Target, an ASCH domain-containing protein from Actinomycetes: MQASLFDGDDTLDAEPVLMALHEEYYQLIWQGLKRHEFRRRFLSGRATTWYVYLNAPVSRLGAVIDLGPAVVDTPEVVAAIAEQARPGNGASVLEYVRDLEQAYAIPILRVREYAGVSAEELRAELGAWHPPQGYLRLRNPANLDLLRICEKVTSGAPLREMSIQHP

Starting design, a 77-residue minibinder: GVTKEELREAWEAIKKEQNSYLQDYIVDLAKKGMSDEALLRLMLRVAELNGEKFKDDGDYFKKVEKIAKEVEEEVAQ

Folding the sequences together gives this model.
Amino acid sequence: MQASLFDGDDTLDAEPVLMALHEEYYQLIWQGLKRHEFRRRFLSGRATTWYVYLNAPVSRLGAVIDLGPAVVDTPEVVAAIAEQARPGNGASVLEYVRDLEQAYAIPILRVREYAGVSAEELRAELGAWHPPQGYLRLRNPANLDLLRICEKVTSGAPLREMSIQHP
Amino acid sequence: GVTKEELREAWEAIKKEQNSYLQDYIVDLAKKGMSDEALLRLMLRVAELNGEKFKDDGDYFKKVEKIAKEVEEEVAQ
Repeated sequence: MQASLFDGDDTLDAEPVLMALHEEYYQLIWQGLKRHEFRRRFLSGRATTWYVYLNAPVSRLGAVIDLGPAVVDTPEVVAAIAEQARPGNGASVLEYVRDLEQAYAIPILRVREYAGVSAEELRAELGAWHPPQGYLRLRNPANLDLLRICEKVTSGAPLREMSIQHP
Repeated sequence: GVTKEELREAWEAIKKEQNSYLQDYIVDLAKKGMSDEALLRLMLRVAELNGEKFKDDGDYFKKVEKIAKEVEEEVAQ
């Protein structure tokens, strides 16, 4: 019996997820104008590795974003974080989350861009493909083939890379 | 009432959709005490969303949240 006495080898492992992102918001990351992902609900208490599917017209799995643990706070605090990176974004984020007791501001720590694979290549490998609503946990058994593809296309040197400092 | 078999069947259908956000949300609602009847209604109505096109994930999430609120109100009557 080794349960809690010997547990701990996965304690700080980042959770691999796949989420879609529109190209315009993806470019804001590179411009320094998007430093957090904002969600009504997300994983809490741990870092995540975000495999990025860039939506149409790009339609590619083409980037990896390292996310820190979410800041979980009131809509007003979360909106202030958004405003600090890009004037006017605080109002947009507040409108999105104002009805909640708590919202999620998820710090972007690093972005790496790759040639990646197209939606057509994903369909050929998986039999069917469409971008998810929300997020996919890639360690779920149903998603293991997708996880392998994500790891393969991101295993080499990125085409470009940027780290983002948070105070 | 709602049978455990009906609830199980609806949950298995949700799991096959491979929508981790939705699965996590439903589990959280169950842990917070949503009744079996409300959970069943939620899962059936969310399954009806599969044919709809949403401009972004926020609209989808708000729709799911609205359905959750509606089914709780219906069952409370």

The site is mostly loops. It includes the target's stretch from Pro132 to Arg137 and a positively charged run of Arg39, Arg40 and Arg41, with His22, Tyr96 and Asn143 among the other residues. The binder meets it mainly through helices 2 and 4.

Every structure and binding effect here is computed, and none is measured. Each mutant is made from the incumbent, the best design so far, and compared with it. Swapped residues are always the binder's.

## Mutant 1

Do Gln23 to Lys and Lys55 to His give a stronger binder or a weaker one? A weaker one, by prediction. Gln23, in helix 2, grazes target Asn140, while lysine finds no steady partner. Loop position 55 has none either way. Binder Phe61 also stops packing against target Gln133, but these small changes explain little.

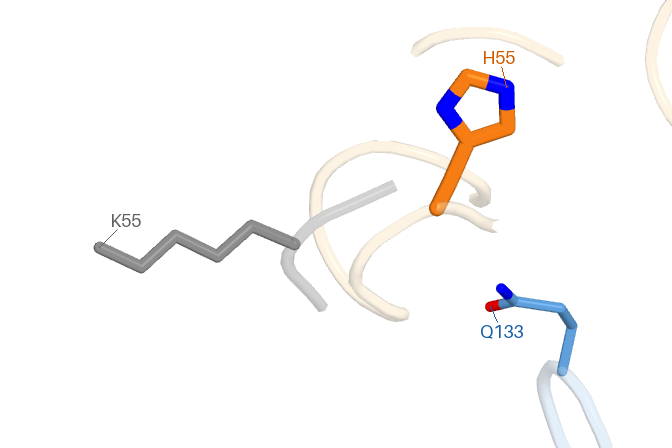
Lys55 to His near target Gln133, with the old side chain gray, the new one orange and target residues blue. Each close-up shows one of several predicted models, with close polar atoms joined by dashes; the description keeps to bonds found in a majority of the models.

## Mutant 2

How should Tyr25 to Phe with Phe54 to Leu rank against the incumbent? Below it in predicted binding. Either ring at 25 packs against target Arg41, but leucine loses the loop's light touch on target Gln133. Binder Asp57 also gives up its hydrogen bond to the backbone of target Gly134, which may contribute.

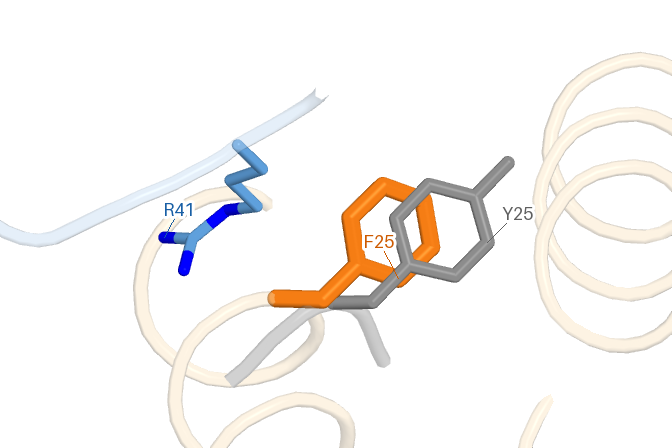
Tyr25 to Phe beside target Arg41.

## Mutant 3

Is a mutant with Gln18 to Met, Asn19 to Gln, Phe61 to His and Lys62 to Arg worth making for tighter binding? No, it is expected to bind far worse, and has no reliable pose. In the incumbent, Gln18 rests on target Ala142, Asn19 skims the target's central loop, Phe61 covers target Gln133 and Gly134, and Lys62 lies against target Arg40 and Tyr96. No single swap can be blamed.

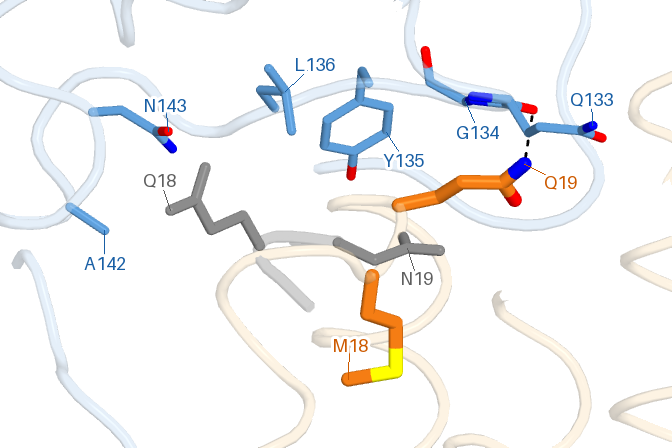
Asn19 to Gln and Gln18 to Met near target Gln133, Tyr135, Ala142 and Asn143.

## Mutant 4

Consider Asn19 to Gln, Asp24 to Leu, Asp28 to Arg and Lys55 to Arg. Do they raise, lower or preserve binding? They lower predicted binding sharply, leaving the placement uncertain. Asp24, in helix 2, forms a salt bridge with target Arg137 and hydrogen bonds to target Tyr135. Leucine's side chain can do neither, and Arg28 may be repelled by target Arg41.

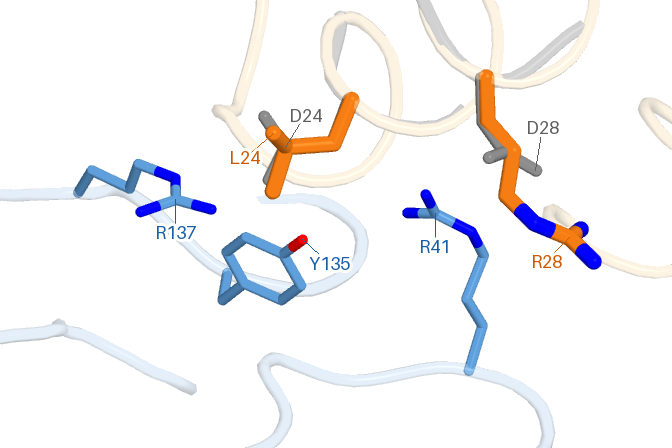
Asp24 to Leu and Asp28 to Arg near target Arg41, Tyr135 and Arg137.

## Mutant 5

Do Ser20 to Phe, Lys55 to Gln, Lys62 to Met and Glu65 to Ile make a better binder? No, a far worse one in the model, with no trustworthy pose. Ser20 nestles against target Tyr135, Leu136 and Arg137, where a ring may not fit. Isoleucine also cannot replace Glu65's salt bridge to target Arg40.

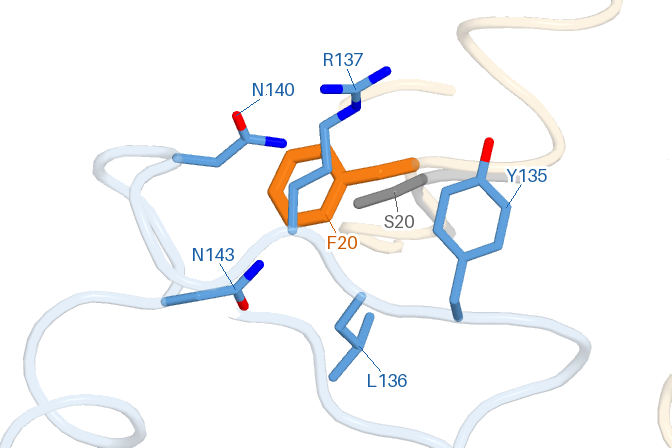
Ser20 to Phe beside target Tyr135, Leu136 and Arg137.

## Mutant 6

Is binding stronger or weaker with Tyr25 to Glu, Asp28 to Val, Asp57 to Glu and Phe61 to Ser? Weaker, as computed. Glu25 pairs with target Arg41, and Val28 packs against it. Glu57 keeps the salt bridge to target Arg39 but leaves target Gln133 and Gly134, as does Ser61. Binder Tyr21 loses its backbone bond to target Tyr135. These losses may outweigh the new contacts.

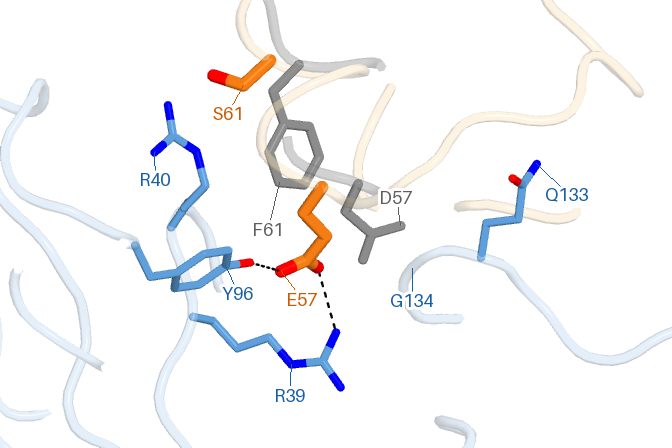
Asp57 to Glu and Phe61 to Ser near target Arg39, Arg40, Tyr96 and Gln133.

## Mutant 7

Where does Phe54 to Leu with Asp57 to Leu rank? Below the incumbent, by prediction. Position 54 still brushes target Gln133. In helix 4, Leu57 packs against target Gln133 and Gly134, but the salt bridge to target Arg39 and the hydrogen bond to Gly134 are gone. Nonpolar packing seems a poor substitute here.

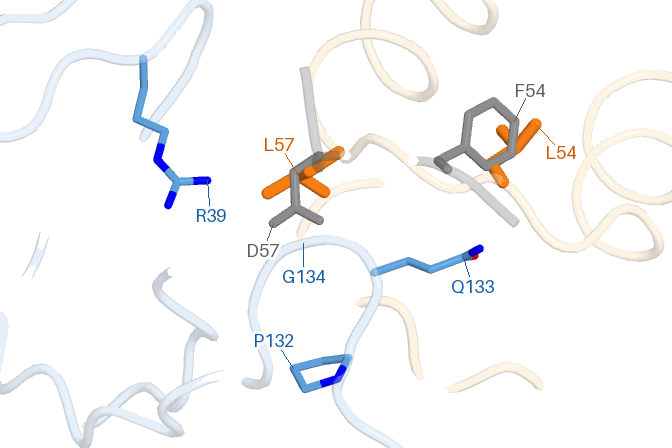
Asp57 to Leu and Phe54 to Leu near target Arg39, Gln133 and Gly134.

## Mutant 8

Is Gln23 to Ser with Asp57 to Asn worth synthesizing? No, it is predicted to bind worse. Ser23 loses the faint contact with target Asn140. Asn57 still packs against target Gln133, yet lacks aspartate's links to target Arg39 and Gly134. Because the two side chains are so similar in shape, this suggests that the charge matters.

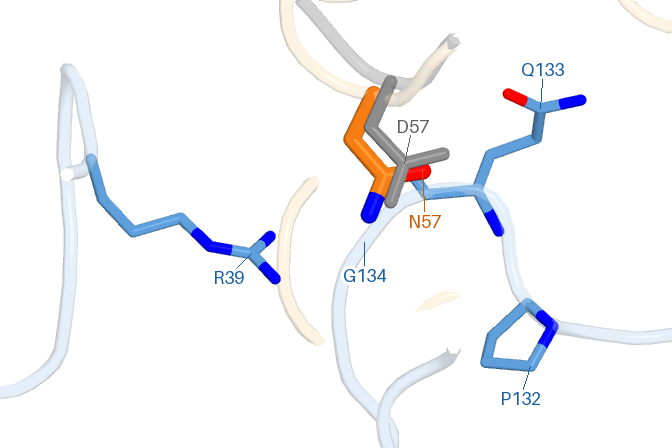
Asp57 to Asn beside target Arg39, Gln133 and Gly134.

## Mutant 9

What do Asp24 to Gln and Glu65 to Tyr do to binding? They lower it greatly in the prediction, and no dependable pose emerges. Each removes an acid that pairs with a target arginine, Arg137 for Asp24 and Arg40 for Glu65. Losing an anchor on both helices plausibly explains the drop.

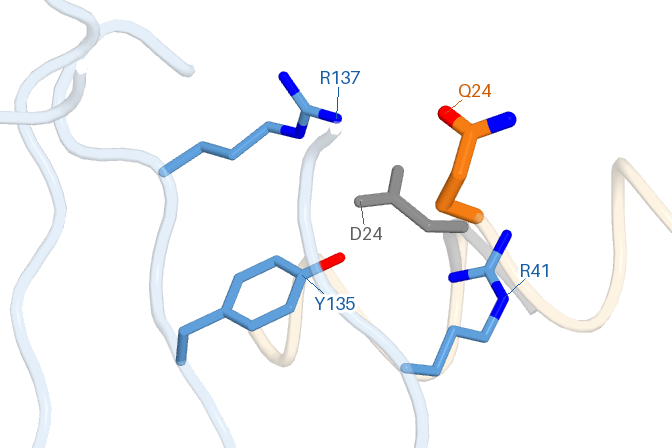
Asp24 to Gln near target Arg41, Tyr135 and Arg137.

## Mutant 10

Do Ser20 to Glu, Tyr21 to Phe, Asp57 to Pro and Glu65 to Thr improve the binder? No, modelled binding is far worse and the pose is unresolved. Ser20 and Tyr21 both hold the backbone of target Tyr135, and glutamate at 20 may crowd that pairing. The helix 4 swaps remove the acids facing target Arg39 and Arg40.

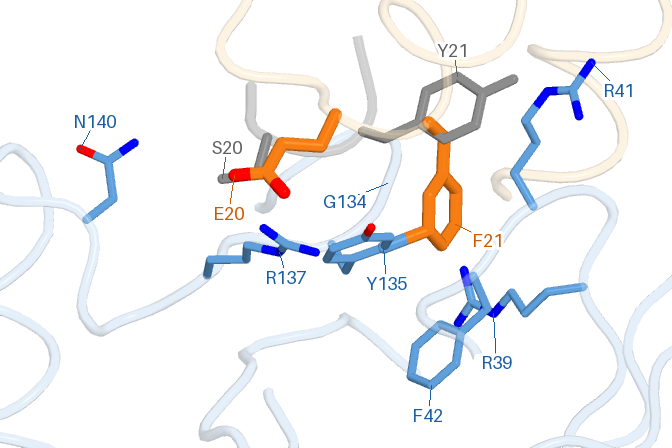
Ser20 to Glu and Tyr21 to Phe near target Arg41, Tyr135 and Arg137.

## Mutant 11

Which better describes a mutant with Phe54 to Lys, Phe61 to Tyr, Lys62 to Arg and Glu65 to Arg, stronger or weaker? Far weaker, by computation, with no credible placement. It adds positive charge opposite an already positive site. In particular, Arg65 probably turns the attraction to target Arg40 into repulsion.

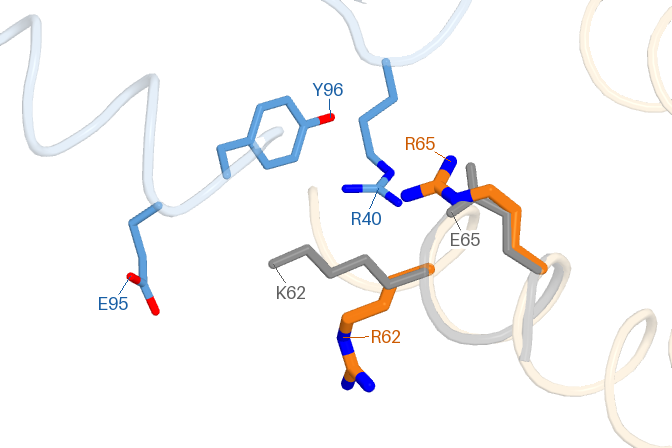
Lys62 to Arg and Glu65 to Arg near target Arg40, Glu95 and Tyr96.

## Mutant 12

How does Lys55 to Ile with Lys62 to Asp rank? Far below the incumbent in predicted binding, without a reliable pose. Lys55 has no steady partner. Lys62 packs against target Tyr96 and Arg40, despite sharing the arginine's charge, so an acid might seem a natural fit. The contacts do not explain a drop this large.

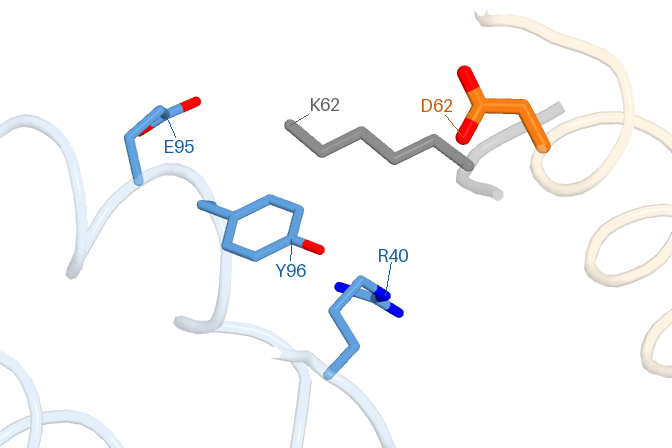
Lys62 to Asp near target Arg40, Glu95 and Tyr96.

## Mutant 13

Would Ser20 to Gln, Asp24 to Glu, Gly58 to Pro and Phe61 to Met be worth making? No, binding is expected to be far worse, and the model cannot place the binder with confidence. Longer side chains at 20 and 24 may spoil the close fit against target Tyr135 and Arg137. Proline, replacing a glycine that skims target Tyr96, could also disturb helix 4.

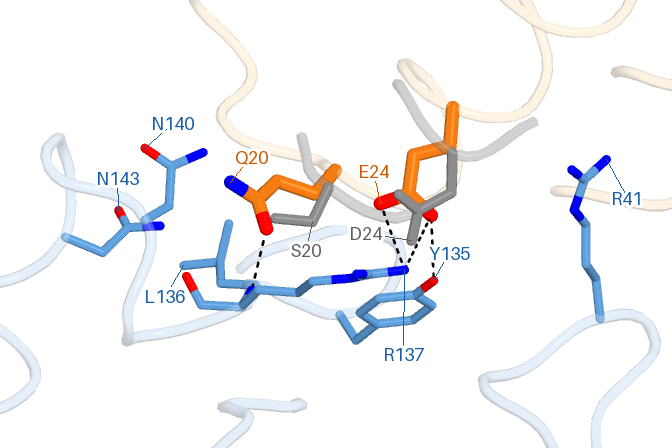
Ser20 to Gln and Asp24 to Glu near target Tyr135, Leu136 and Arg137.

## Mutant 14

Consider Gln18 to Gly and Tyr21 to Glu. Is binding raised, lowered or preserved? Raised greatly, by prediction, and this mutant becomes the incumbent. Tyr21 packed against target Arg41, whereas Glu21 forms salt bridges with both target Arg39 and Arg41 and keeps the backbone pairing with target Tyr135. An acid appears well suited to this spot between two positive charges.

In the loop, Gly18 trades packing on target Ala142 for a backbone hydrogen bond to target Asn143, perhaps helped by glycine's flexibility. Binder Asn19 gains a bond to the backbone of target Gln133, while binder Phe61 leaves target Gln133 and Gly134. The credit cannot be divided between the two swaps.

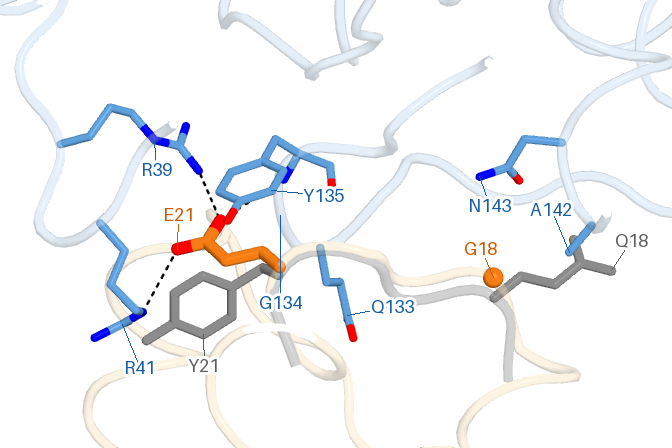
Tyr21 to Glu and Gln18 to Gly near target Arg39, Arg41, Tyr135 and Asn143.

## Mutant 15

Do Lys4 to Glu, Gln23 to Glu, the binder's own Arg41 to Lys and Gly58 to Asp make a better binder? Yes, the model says so, and all four carry forward into the new incumbent. Binder positions 4 and 41 have no steady target contact, and 23 still just grazes target Asn140. Asp58 packs against and hydrogen bonds to target Tyr96, which glycine hardly reached.

Binder Asp56 also gains a hydrogen bond to target His22, and binder Lys62 moves off target Arg40. The added negative charge may help too, though no swap is isolated.

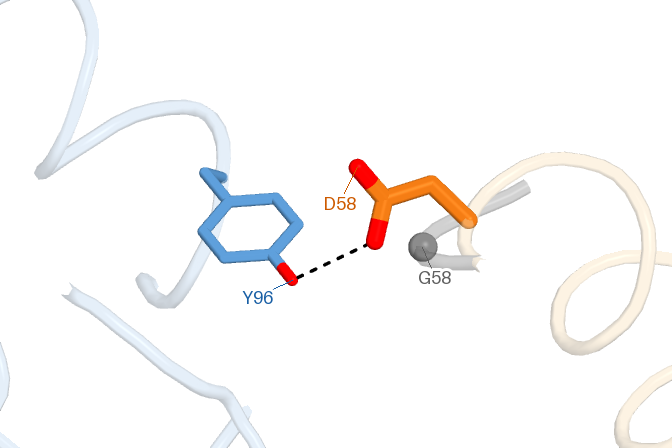
Gly58 to Asp beside target Tyr96.

## Mutant 16

Do Gly18 to Gln, Asp24 to Glu, Asp57 to Glu and Phe61 to Met strengthen or weaken binding? They weaken it severely in the prediction, leaving no convincing pose. In the incumbent, these positions contact target Asn143, Arg137, Arg39 and Arg41 respectively. Both acids keep their charge, so their extra length may matter, as may the loss of glycine or the ring.

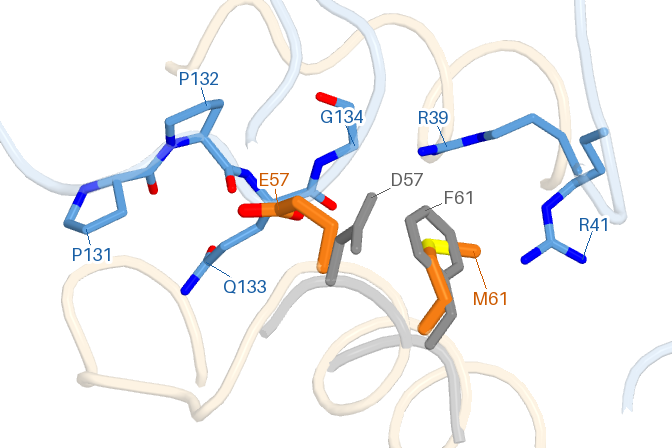
Asp57 to Glu and Phe61 to Met near target Arg39, Arg41 and Gln133.

## Mutant 17

How should Glu23 to Leu with Asp56 to Leu be ranked? Below the incumbent in computed binding. Leu23 has no steady partner. Leu56 gives up the hydrogen bond to target His22 and packs against target Ala20 and Asn55. The pose shifts, and binder Asp57 loses its salt bridge to target Arg39, a cost that new hydrogen bonds elsewhere apparently do not cover.

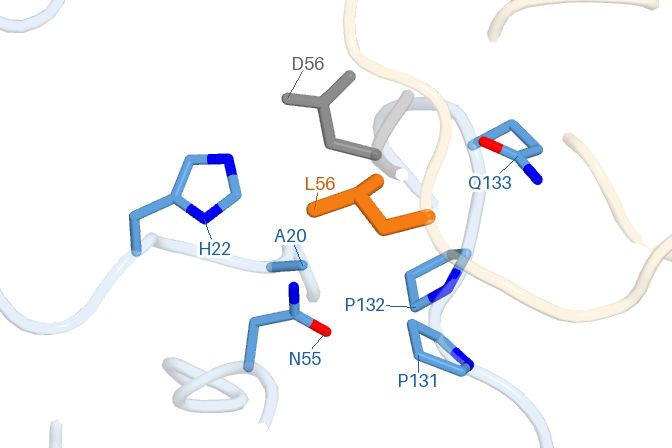
Asp56 to Leu near target Ala20, His22 and Asn55.

## The resulting design

The best design is mutant 15, which includes both swaps from mutant 14. It is predicted to bind far better than the start, with a confidently modelled interface.

Final sequence: GVTEEELREAWEAIKKEGNSELEDYIVDLAKKGMSDEALLKLMLRVAELNGEKFKDDDDYFKKVEKIAKEVEEEVAQ

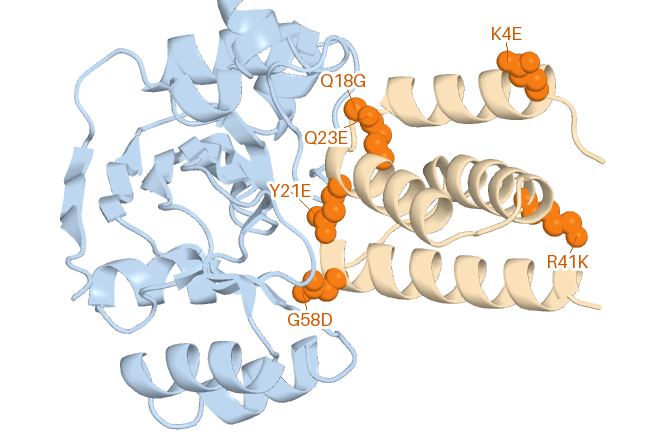
The final complex, target pale blue and binder pale orange, with side chains that differ from the start as orange spheres.

## What this target wants

The predictions favor acids facing the target's arginines: binder Glu21 at Arg39 and Arg41, Asp24 at Arg137, Asp57 at Arg39, and Glu65 at Arg40 and Arg41. They also favor a small Ser20 that, with Glu21, holds the backbone of target Tyr135.

Around that core, the favored design uses Gly18 and Asn19 for hydrogen bonds to target Asn143 and Gln133, and Asp56 and Asp58 for bonds to target His22 and Tyr96. The rings of binder Tyr25 and Phe61 pack against target Arg41, and Tyr60 against target Gln133.

The predictions argue against enlarging Ser20, neutralizing or lengthening Asp24 and Asp57, replacing Glu65, and adding positive charge near the arginines. Extra acid is not always favored, since every mutant that replaces Lys62 fares far worse, including the one with aspartate. All swaps come in combinations, so each position's role remains an inference.